Target, a cupin 2 barrel domain-containing protein from Halococcus: MSYTKVNYEETESTQGLHFLRDPLGCEDHGVSVLDAEPNWDGFEHDHADEGEEEVYVLVDGAATITVDDEDVAMDVGDAVRVSPGTTRQITTGDEGAQFVITGAP

Starting binder: NLSSNELTRLMTKMFKEAEEIFRKLAEEGKDKEAEEEIERFIEEVEEYFRHNRDMRRYAKMVIKQLLKRAIEERDKQ

Here is the predicted structure of the unmutated complex.
Amino acid sequence: MSYTKVNYEETESTQGLHFLRDPLGCEDHGVSVLDAEPNWDGFEHDHADEGEEEVYVLVDGAATITVDDEDVAMDVGDAVRVSPGTTRQITTGDEGAQFVITGAP
Amino acid sequence: NLSSNELTRLMTKMFKEAEEIFRKLAEEGKDKEAEEEIERFIEEVEEYFRHNRDMRRYAKMVIKQLLKRAIEERDKQ
């Protein structure tokens, strides 16, 4: 088959996070959708062990991504690339937020 | 073999169980026992999510953070 189509709304989520790598059958990267609730504190983490860079694209709402203790305010359309060894955490205000998150390898 | 949706539901159930256990152990002052429970949960994550690297990685991170949050909540009281 030359393509696979998945609507993330038809997948289960955990804490608002929808993992699309396996449903899409991706081999070289990952894609996730995060539907973050209003007033939500995400988990602070990094991807140093995997060597994975990630891009966070805000597609609805508003949020802050904290990168190595620096708060970066995000509006719809903003994209932030985070290197593998860099700590990141998403927090939301009254609107909540929706992200598309990609990572490779 | 569990589907991606079934694995996601399992992860959610695992997080709820871990959160409750860590809250109780932290409140009872059993911090060492709570840290040992992390090892049990990590073994379950390795078994159930061995073919899904994104879920395996995420579950391990959340399990560890849930203990940290339980201790912080106890210490605020």

The site is mostly loops. The binder's helix 1 lies along target residues Thr11 to Gln15. Its helix 3 crosses the target's Phe19 and Arg21, passes the acidic Glu50 and Glu52, and reaches the loop bearing Phe43 and His45. Every structure and binding outcome here is computed, and none is measured. Each candidate is built on and compared with the parent, the best design so far.

Changing valine 62 to isoleucine is a predicted loss for binding. Both side chains pack against the target's Phe43 from helix 3, but the binder's neighbouring Met61 loses its contact with that ring. The extra carbon may crowd the existing packing, and the change is dropped.

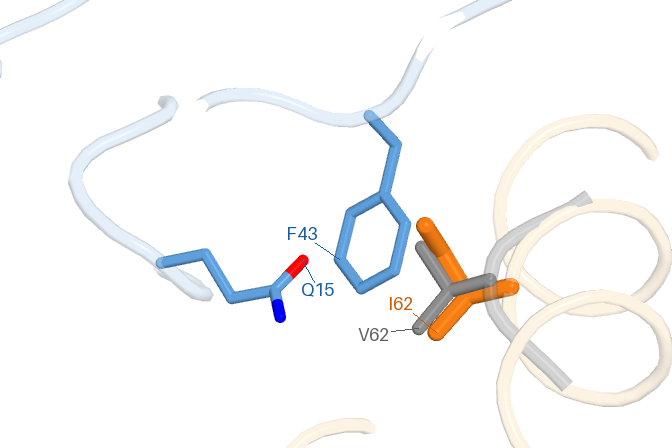
Valine 62 to isoleucine near target Gln15 and Phe43, with the old side chain gray, the new one orange and target residues blue. These views use one predicted model apiece and draw its polar contacts as dashes; the discussion ignores those that don't recur across predictions.

Changing phenylalanine 15 to serine, arginine 57 to leucine and arginine 69 to asparagine yields a much looser predicted binder, with no reliable placement on the target. In the parent, Phe15 in helix 1 touches the target's Gln15. In helix 3, Arg57 pairs with target Glu50 and Glu52, and Arg69 hydrogen-bonds to the backbone of target Asp41 and Gly42. The damage cannot be assigned to any one change.

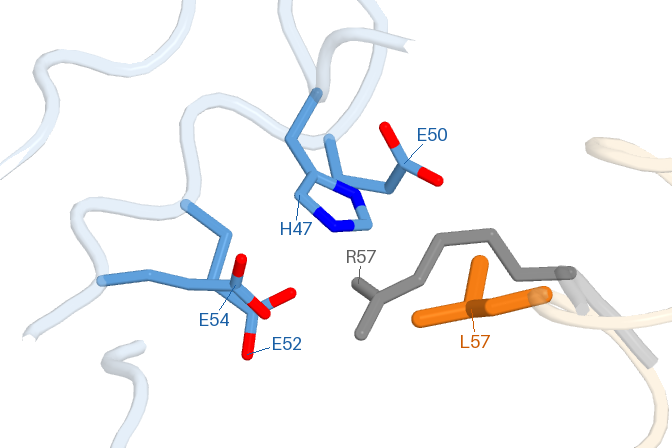
Arginine 57 to leucine, with target His47, Glu50, Glu52 and Glu54.

For asparagine 52 to serine, the prediction is a setback. The binder's Asn52, in the loop before helix 3, hydrogen-bonds to the target's Asp22. Serine only grazes that residue, probably because it is too short. Contacts at the start of helix 1 also shift, and the parent stays.

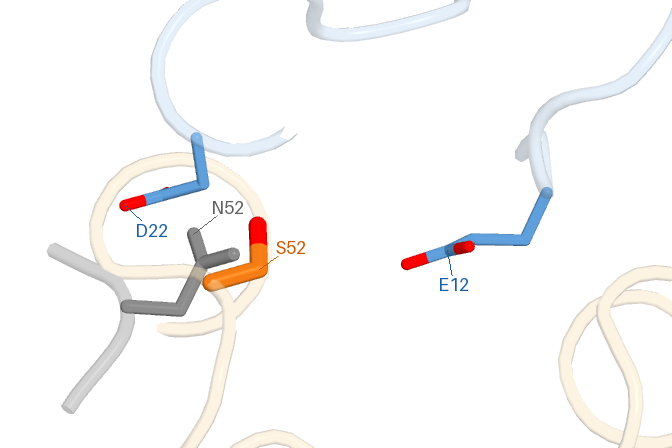
Asparagine 52 to serine, with target Glu12 and Asp22.

Methionine 11 to arginine is expected to leave the binder holding the target far less tightly. Met11 in helix 1 only brushes the target's Thr14 and Phe19, yet with arginine the model finds no dependable complex. A long, charged side chain may be hard to fit beside that nonpolar ring.

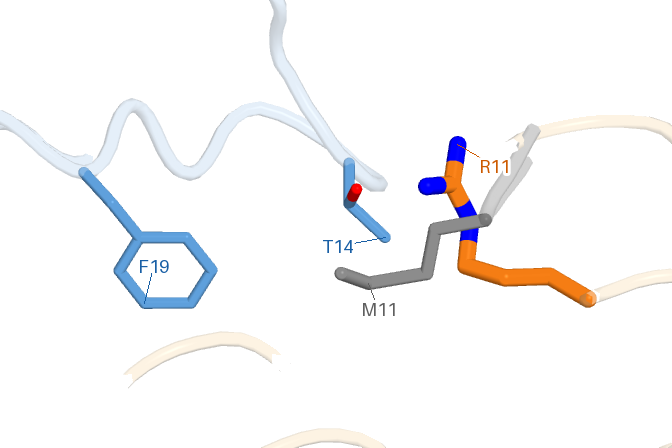
Methionine 11 to arginine, with target Thr14 and Phe19.

Threonine 8 to valine likely makes a better binder than the parent, according to the model. Either residue packs from helix 1 against target Glu12, Ser13 and Thr14. Valine keeps threonine's branched shape but has a methyl in place of the hydroxyl, which may make it cheaper to bury. Although the binder's Phe15 loses touch with target Gln15, this candidate becomes the parent.

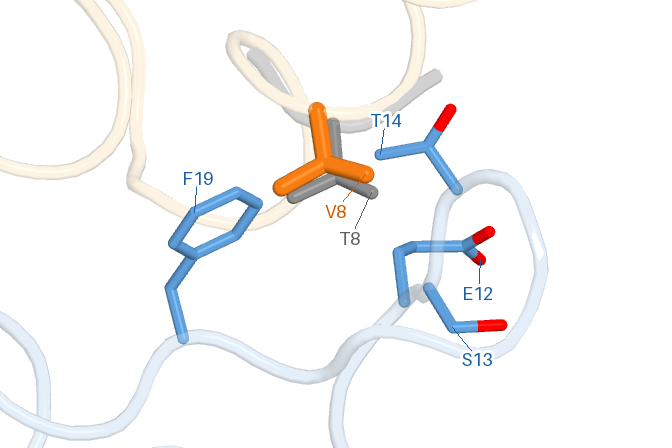
Threonine 8 to valine, with target Glu12, Ser13, Thr14 and Phe19.

Together, glutamate 27 to serine, methionine 55 to lysine and arginine 57 to alanine are a large predicted loss for binding. Position 27 in helix 1 has no lasting target contact either way. In helix 3, Lys55 still lies against the target's Phe19 but brings a charge to it. Ala57 keeps a contact with target Glu50 and gives up the salt bridges to target Glu52 and Glu54. This candidate alone cannot separate the effects, and it is dropped.

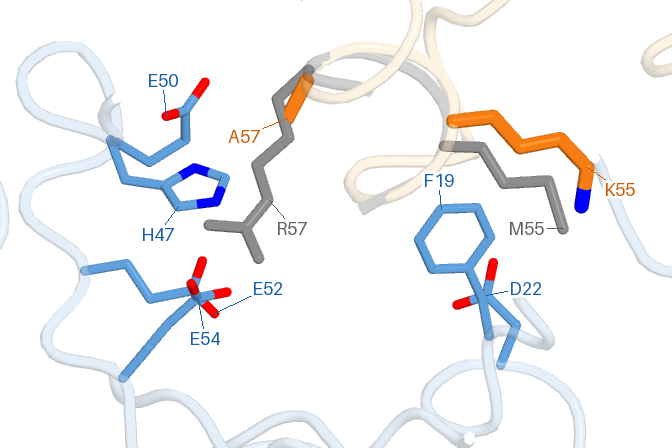
Arginine 57 to alanine and methionine 55 to lysine, with target Phe19, Asp22, His47, Glu50, Glu52 and Glu54.

Leucine 7 to glutamine yields a looser binder in the prediction. Neither residue makes steady contact with the target, but the binder's Thr12 loses its hydrogen bond to target Thr14, and its Asn52 stops packing on target Asp22. The effect seems indirect, perhaps because leucine helps hold helix 1 in position.

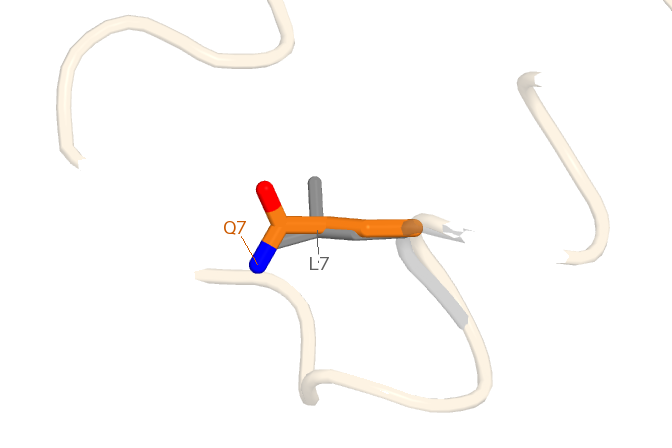
Leucine 7 to glutamine, with no target residue near enough to be drawn.

For serine 4 to phenylalanine, asparagine 5 to phenylalanine and aspartate 54 to asparagine, the computed result is a major setback, with no credible bound arrangement. In the parent, Ser4 touches the target's Pro23 and Asn5 hydrogen-bonds to the backbone of target Glu12. Asp54 in helix 3 forms a salt bridge with target Arg21. Bulky rings at the start of helix 1, the missing charge or both could be responsible.

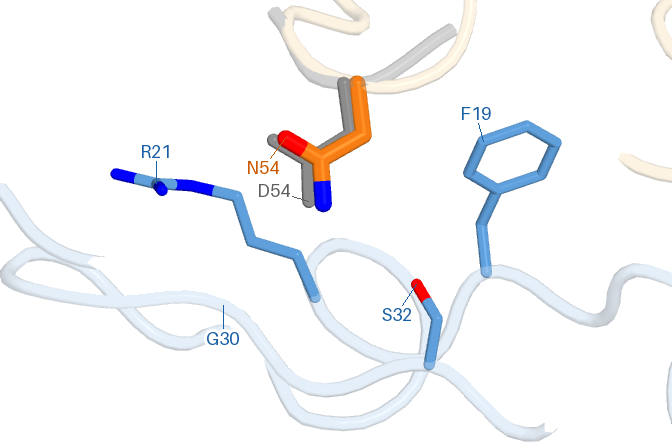
Aspartate 54 to asparagine, with target Phe19, Arg21, Gly30 and Ser32.

Changing tyrosine 58 to alanine, methionine 61 to valine and valine 62 to isoleucine probably tightens binding, as modelled. All three sit in helix 3. Tyr58 covers the target's Thr14, Leu17 and Phe19, whereas alanine touches only Phe19. Val61 keeps methionine's contact with target His45 but leaves Phe43, and Ile62 reaches target Gln15 as well as Phe43. From helix 1, Met11 now packs on target Thr14, and Phe15 on Thr14 and Gln15.

Smaller side chains may let both helices settle against the target. They may also make room for Ile62, which was a predicted loss on its own. No single change can take the credit, and all three are carried forward.

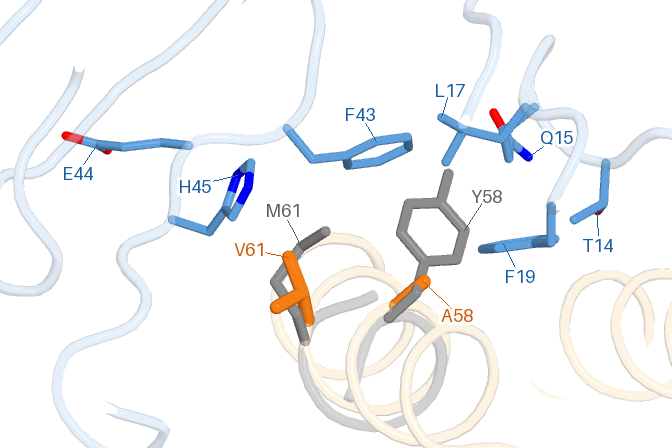
Tyrosine 58 to alanine and methionine 61 to valine, with target Thr14, Gln15, Leu17, Phe19, Phe43, Glu44 and His45.

With glutamine 65 to alanine, predicted binding is likely on par with the parent. Both residues touch the target's Phe43 from helix 3. Glutamine's hydrogen bond to the backbone of target Glu44 is already absent in this parent, so its amide seems to add little. The parent is kept.

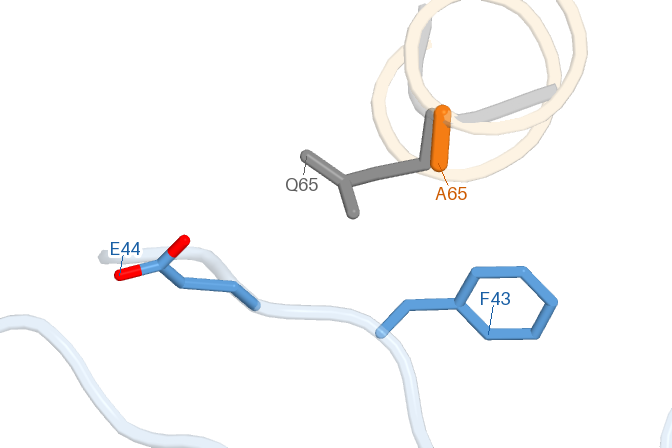
Glutamine 65 to alanine, with target Phe43 and Glu44.

Arginine 57 to alanine, now alone, is a predicted gain for binding. The binder's Arg57 hydrogen-bonds to target His47 and forms salt bridges with target Glu52 and Glu54, while alanine merely touches Glu50. The contacts do not explain the gain, though ordering a flexible arginine and stripping water from its charge can cost more than salt bridges return. This candidate becomes the parent.

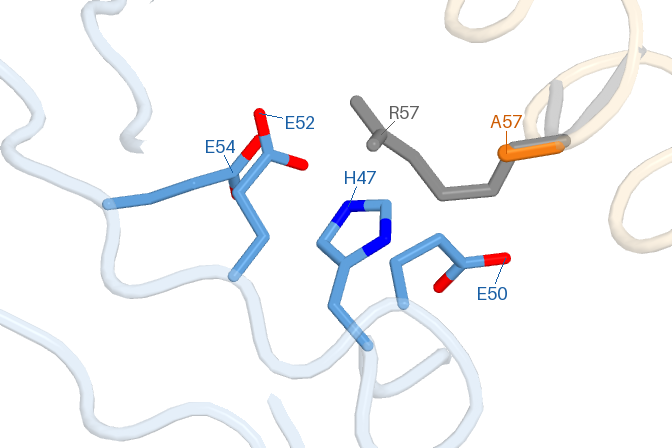
Arginine 57 to alanine, with target His47, Glu50, Glu52 and Glu54.

Methionine 11 to phenylalanine yields a far looser modelled binder. The ring still meets the target's Thr14 and Phe19, but elsewhere on helix 1, Val8 and Phe15 lose target Thr14 and Ser4 loses target Pro23. A rigid ring may prop the helix away. Taken with the arginine result, this suggests a tight space that suits a slim, flexible, uncharged side chain.

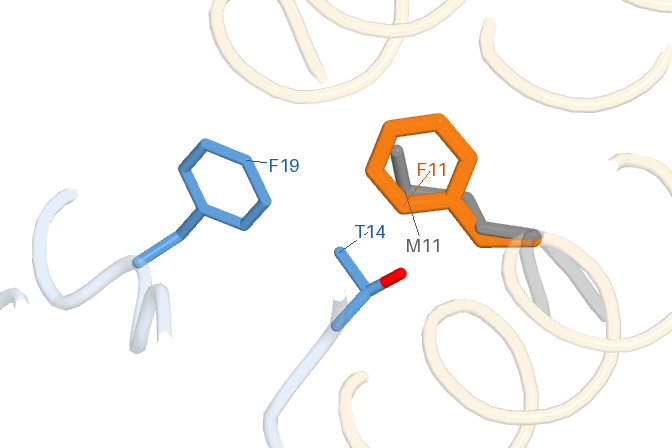
Methionine 11 to phenylalanine, with target Thr14 and Phe19.

Asparagine 52 to histidine is computed to be a neutral change. Histidine keeps both the hydrogen bond and the packing with the target's Asp22, which fits the idea that this loop position needs a donor with more reach than serine. The binder's Arg53 picks up contacts with target Glu50 and Pro105 to no clear benefit, and Asn52 stays.

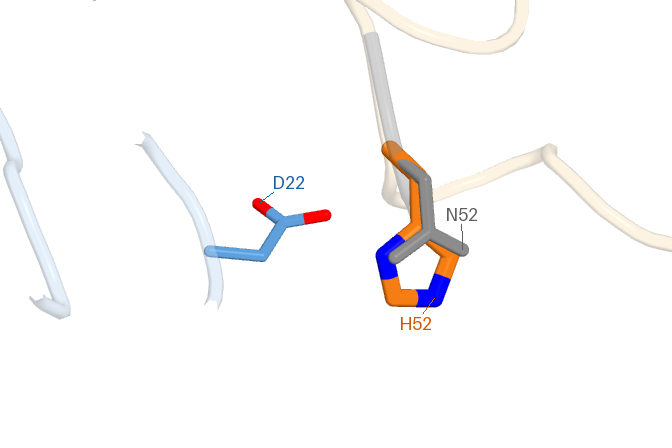
Asparagine 52 to histidine, with target Asp22.

Arginine 53 to tyrosine probably weakens binding, by the prediction. Arg53, at the start of helix 3, packs on the target's Arg21 despite their like charges and hydrogen-bonds to the backbone of target Pro105. Tyrosine hardly reaches either, and the binder's Asp54 loses its salt bridge to Arg21. These losses appear to outweigh any relief from repulsion.

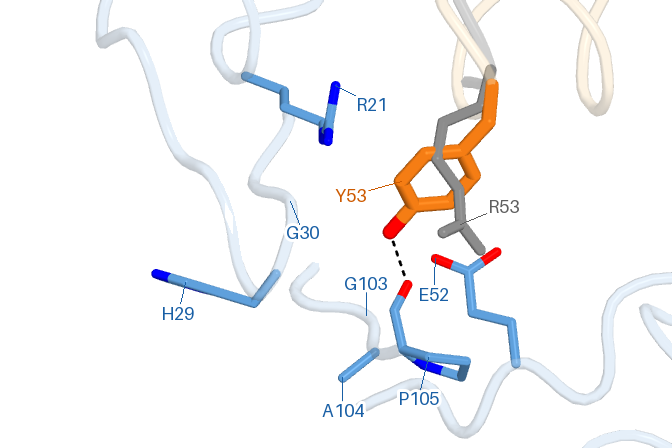
Arginine 53 to tyrosine, with target Arg21, His29, Gly30, Glu52, Gly103, Ala104 and Pro105.

Methionine 55 to lysine, by itself, likely makes a much poorer binder in the model. Met55 packs on the target's Phe19, whereas lysine leaves the ring for a salt bridge with target Glu12. The binder's Asn5 loses its hold on Glu12, and its Ser4 loses target Pro23. New salt bridges evidently do not replace the nonpolar packing. Lysine may therefore also account for the earlier loss with Ser27 and Ala57, although that parent was different.

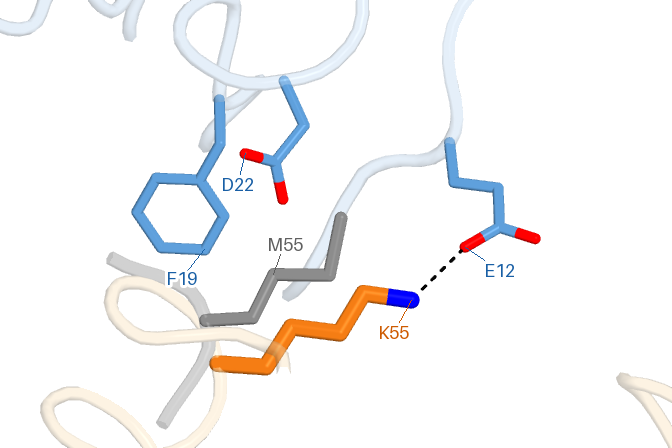
Methionine 55 to lysine, with target Glu12, Phe19 and Asp22.

Phenylalanine 15 to leucine is predicted to be binding-neutral. The binder's Phe15 packs on target Thr14 and Gln15, which leucine only skims, while Asn5 gains a contact with target Thr11. The ring's contacts seem dispensable, and the parent is kept.

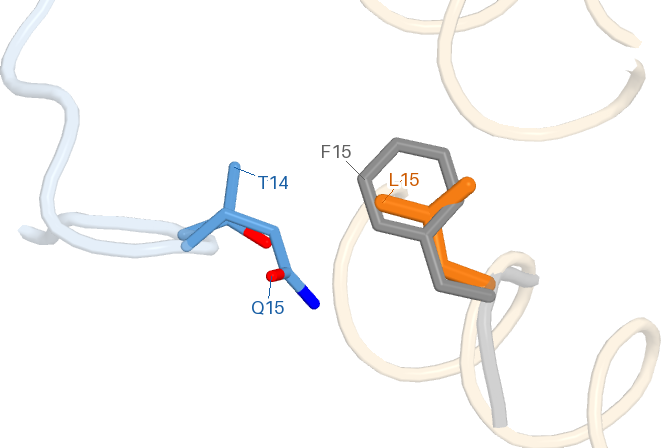
Phenylalanine 15 to leucine, with target Thr14 and Gln15.

The best design overall carries threonine 8 to valine, arginine 57 to alanine, tyrosine 58 to alanine, methionine 61 to valine and valine 62 to isoleucine. Its interface is modelled with confidence, and it is predicted to bind far better than the starting binder.

Final binder: NLSSNELVRLMTKMFKEAEEIFRKLAEEGKDKEAEEEIERFIEEVEEYFRHNRDMRAAAKVIIKQLLKRAIEERDKQ

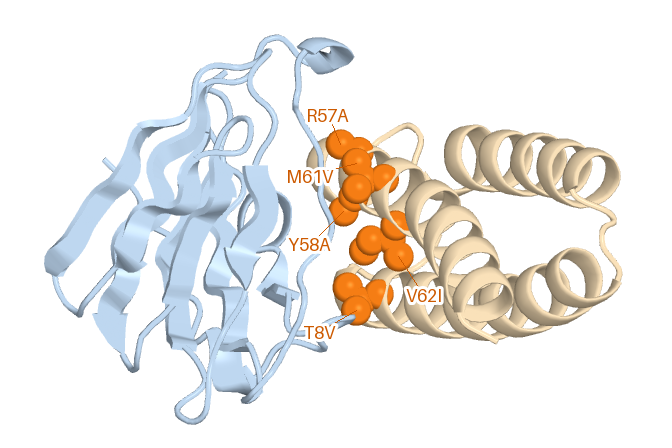
The final complex, with the target pale blue, the binder pale orange and the side chains that differ from the start as orange spheres.

The predictions favor close nonpolar packing around the target's Thr14 and Phe19, supplied by binder Val8, Met11 and Met55. Along helix 3 they favor alanine at 57 and the combination of Ala58, Val61 and Ile62, facing target Phe19, His45 and Phe43. On the polar side, they favor asparagine or histidine at binder position 52 for target Asp22, and Arg53 beside target Arg21 and Pro105. Binder Asn5, Asp54 and Arg69 also keep polar contacts, though none is tested alone. Binder positions 15 and 65 tolerate leucine and alanine, respectively.

The changes to avoid, by these predictions, are a positive charge at binder position 11 or 55, an aromatic ring at 11 or 53, serine at 52, glutamine in place of Leu7, and isoleucine at 62 without the accompanying changes. Although the site is rich in acidic residues, the models favor a snug fit over extra salt bridges.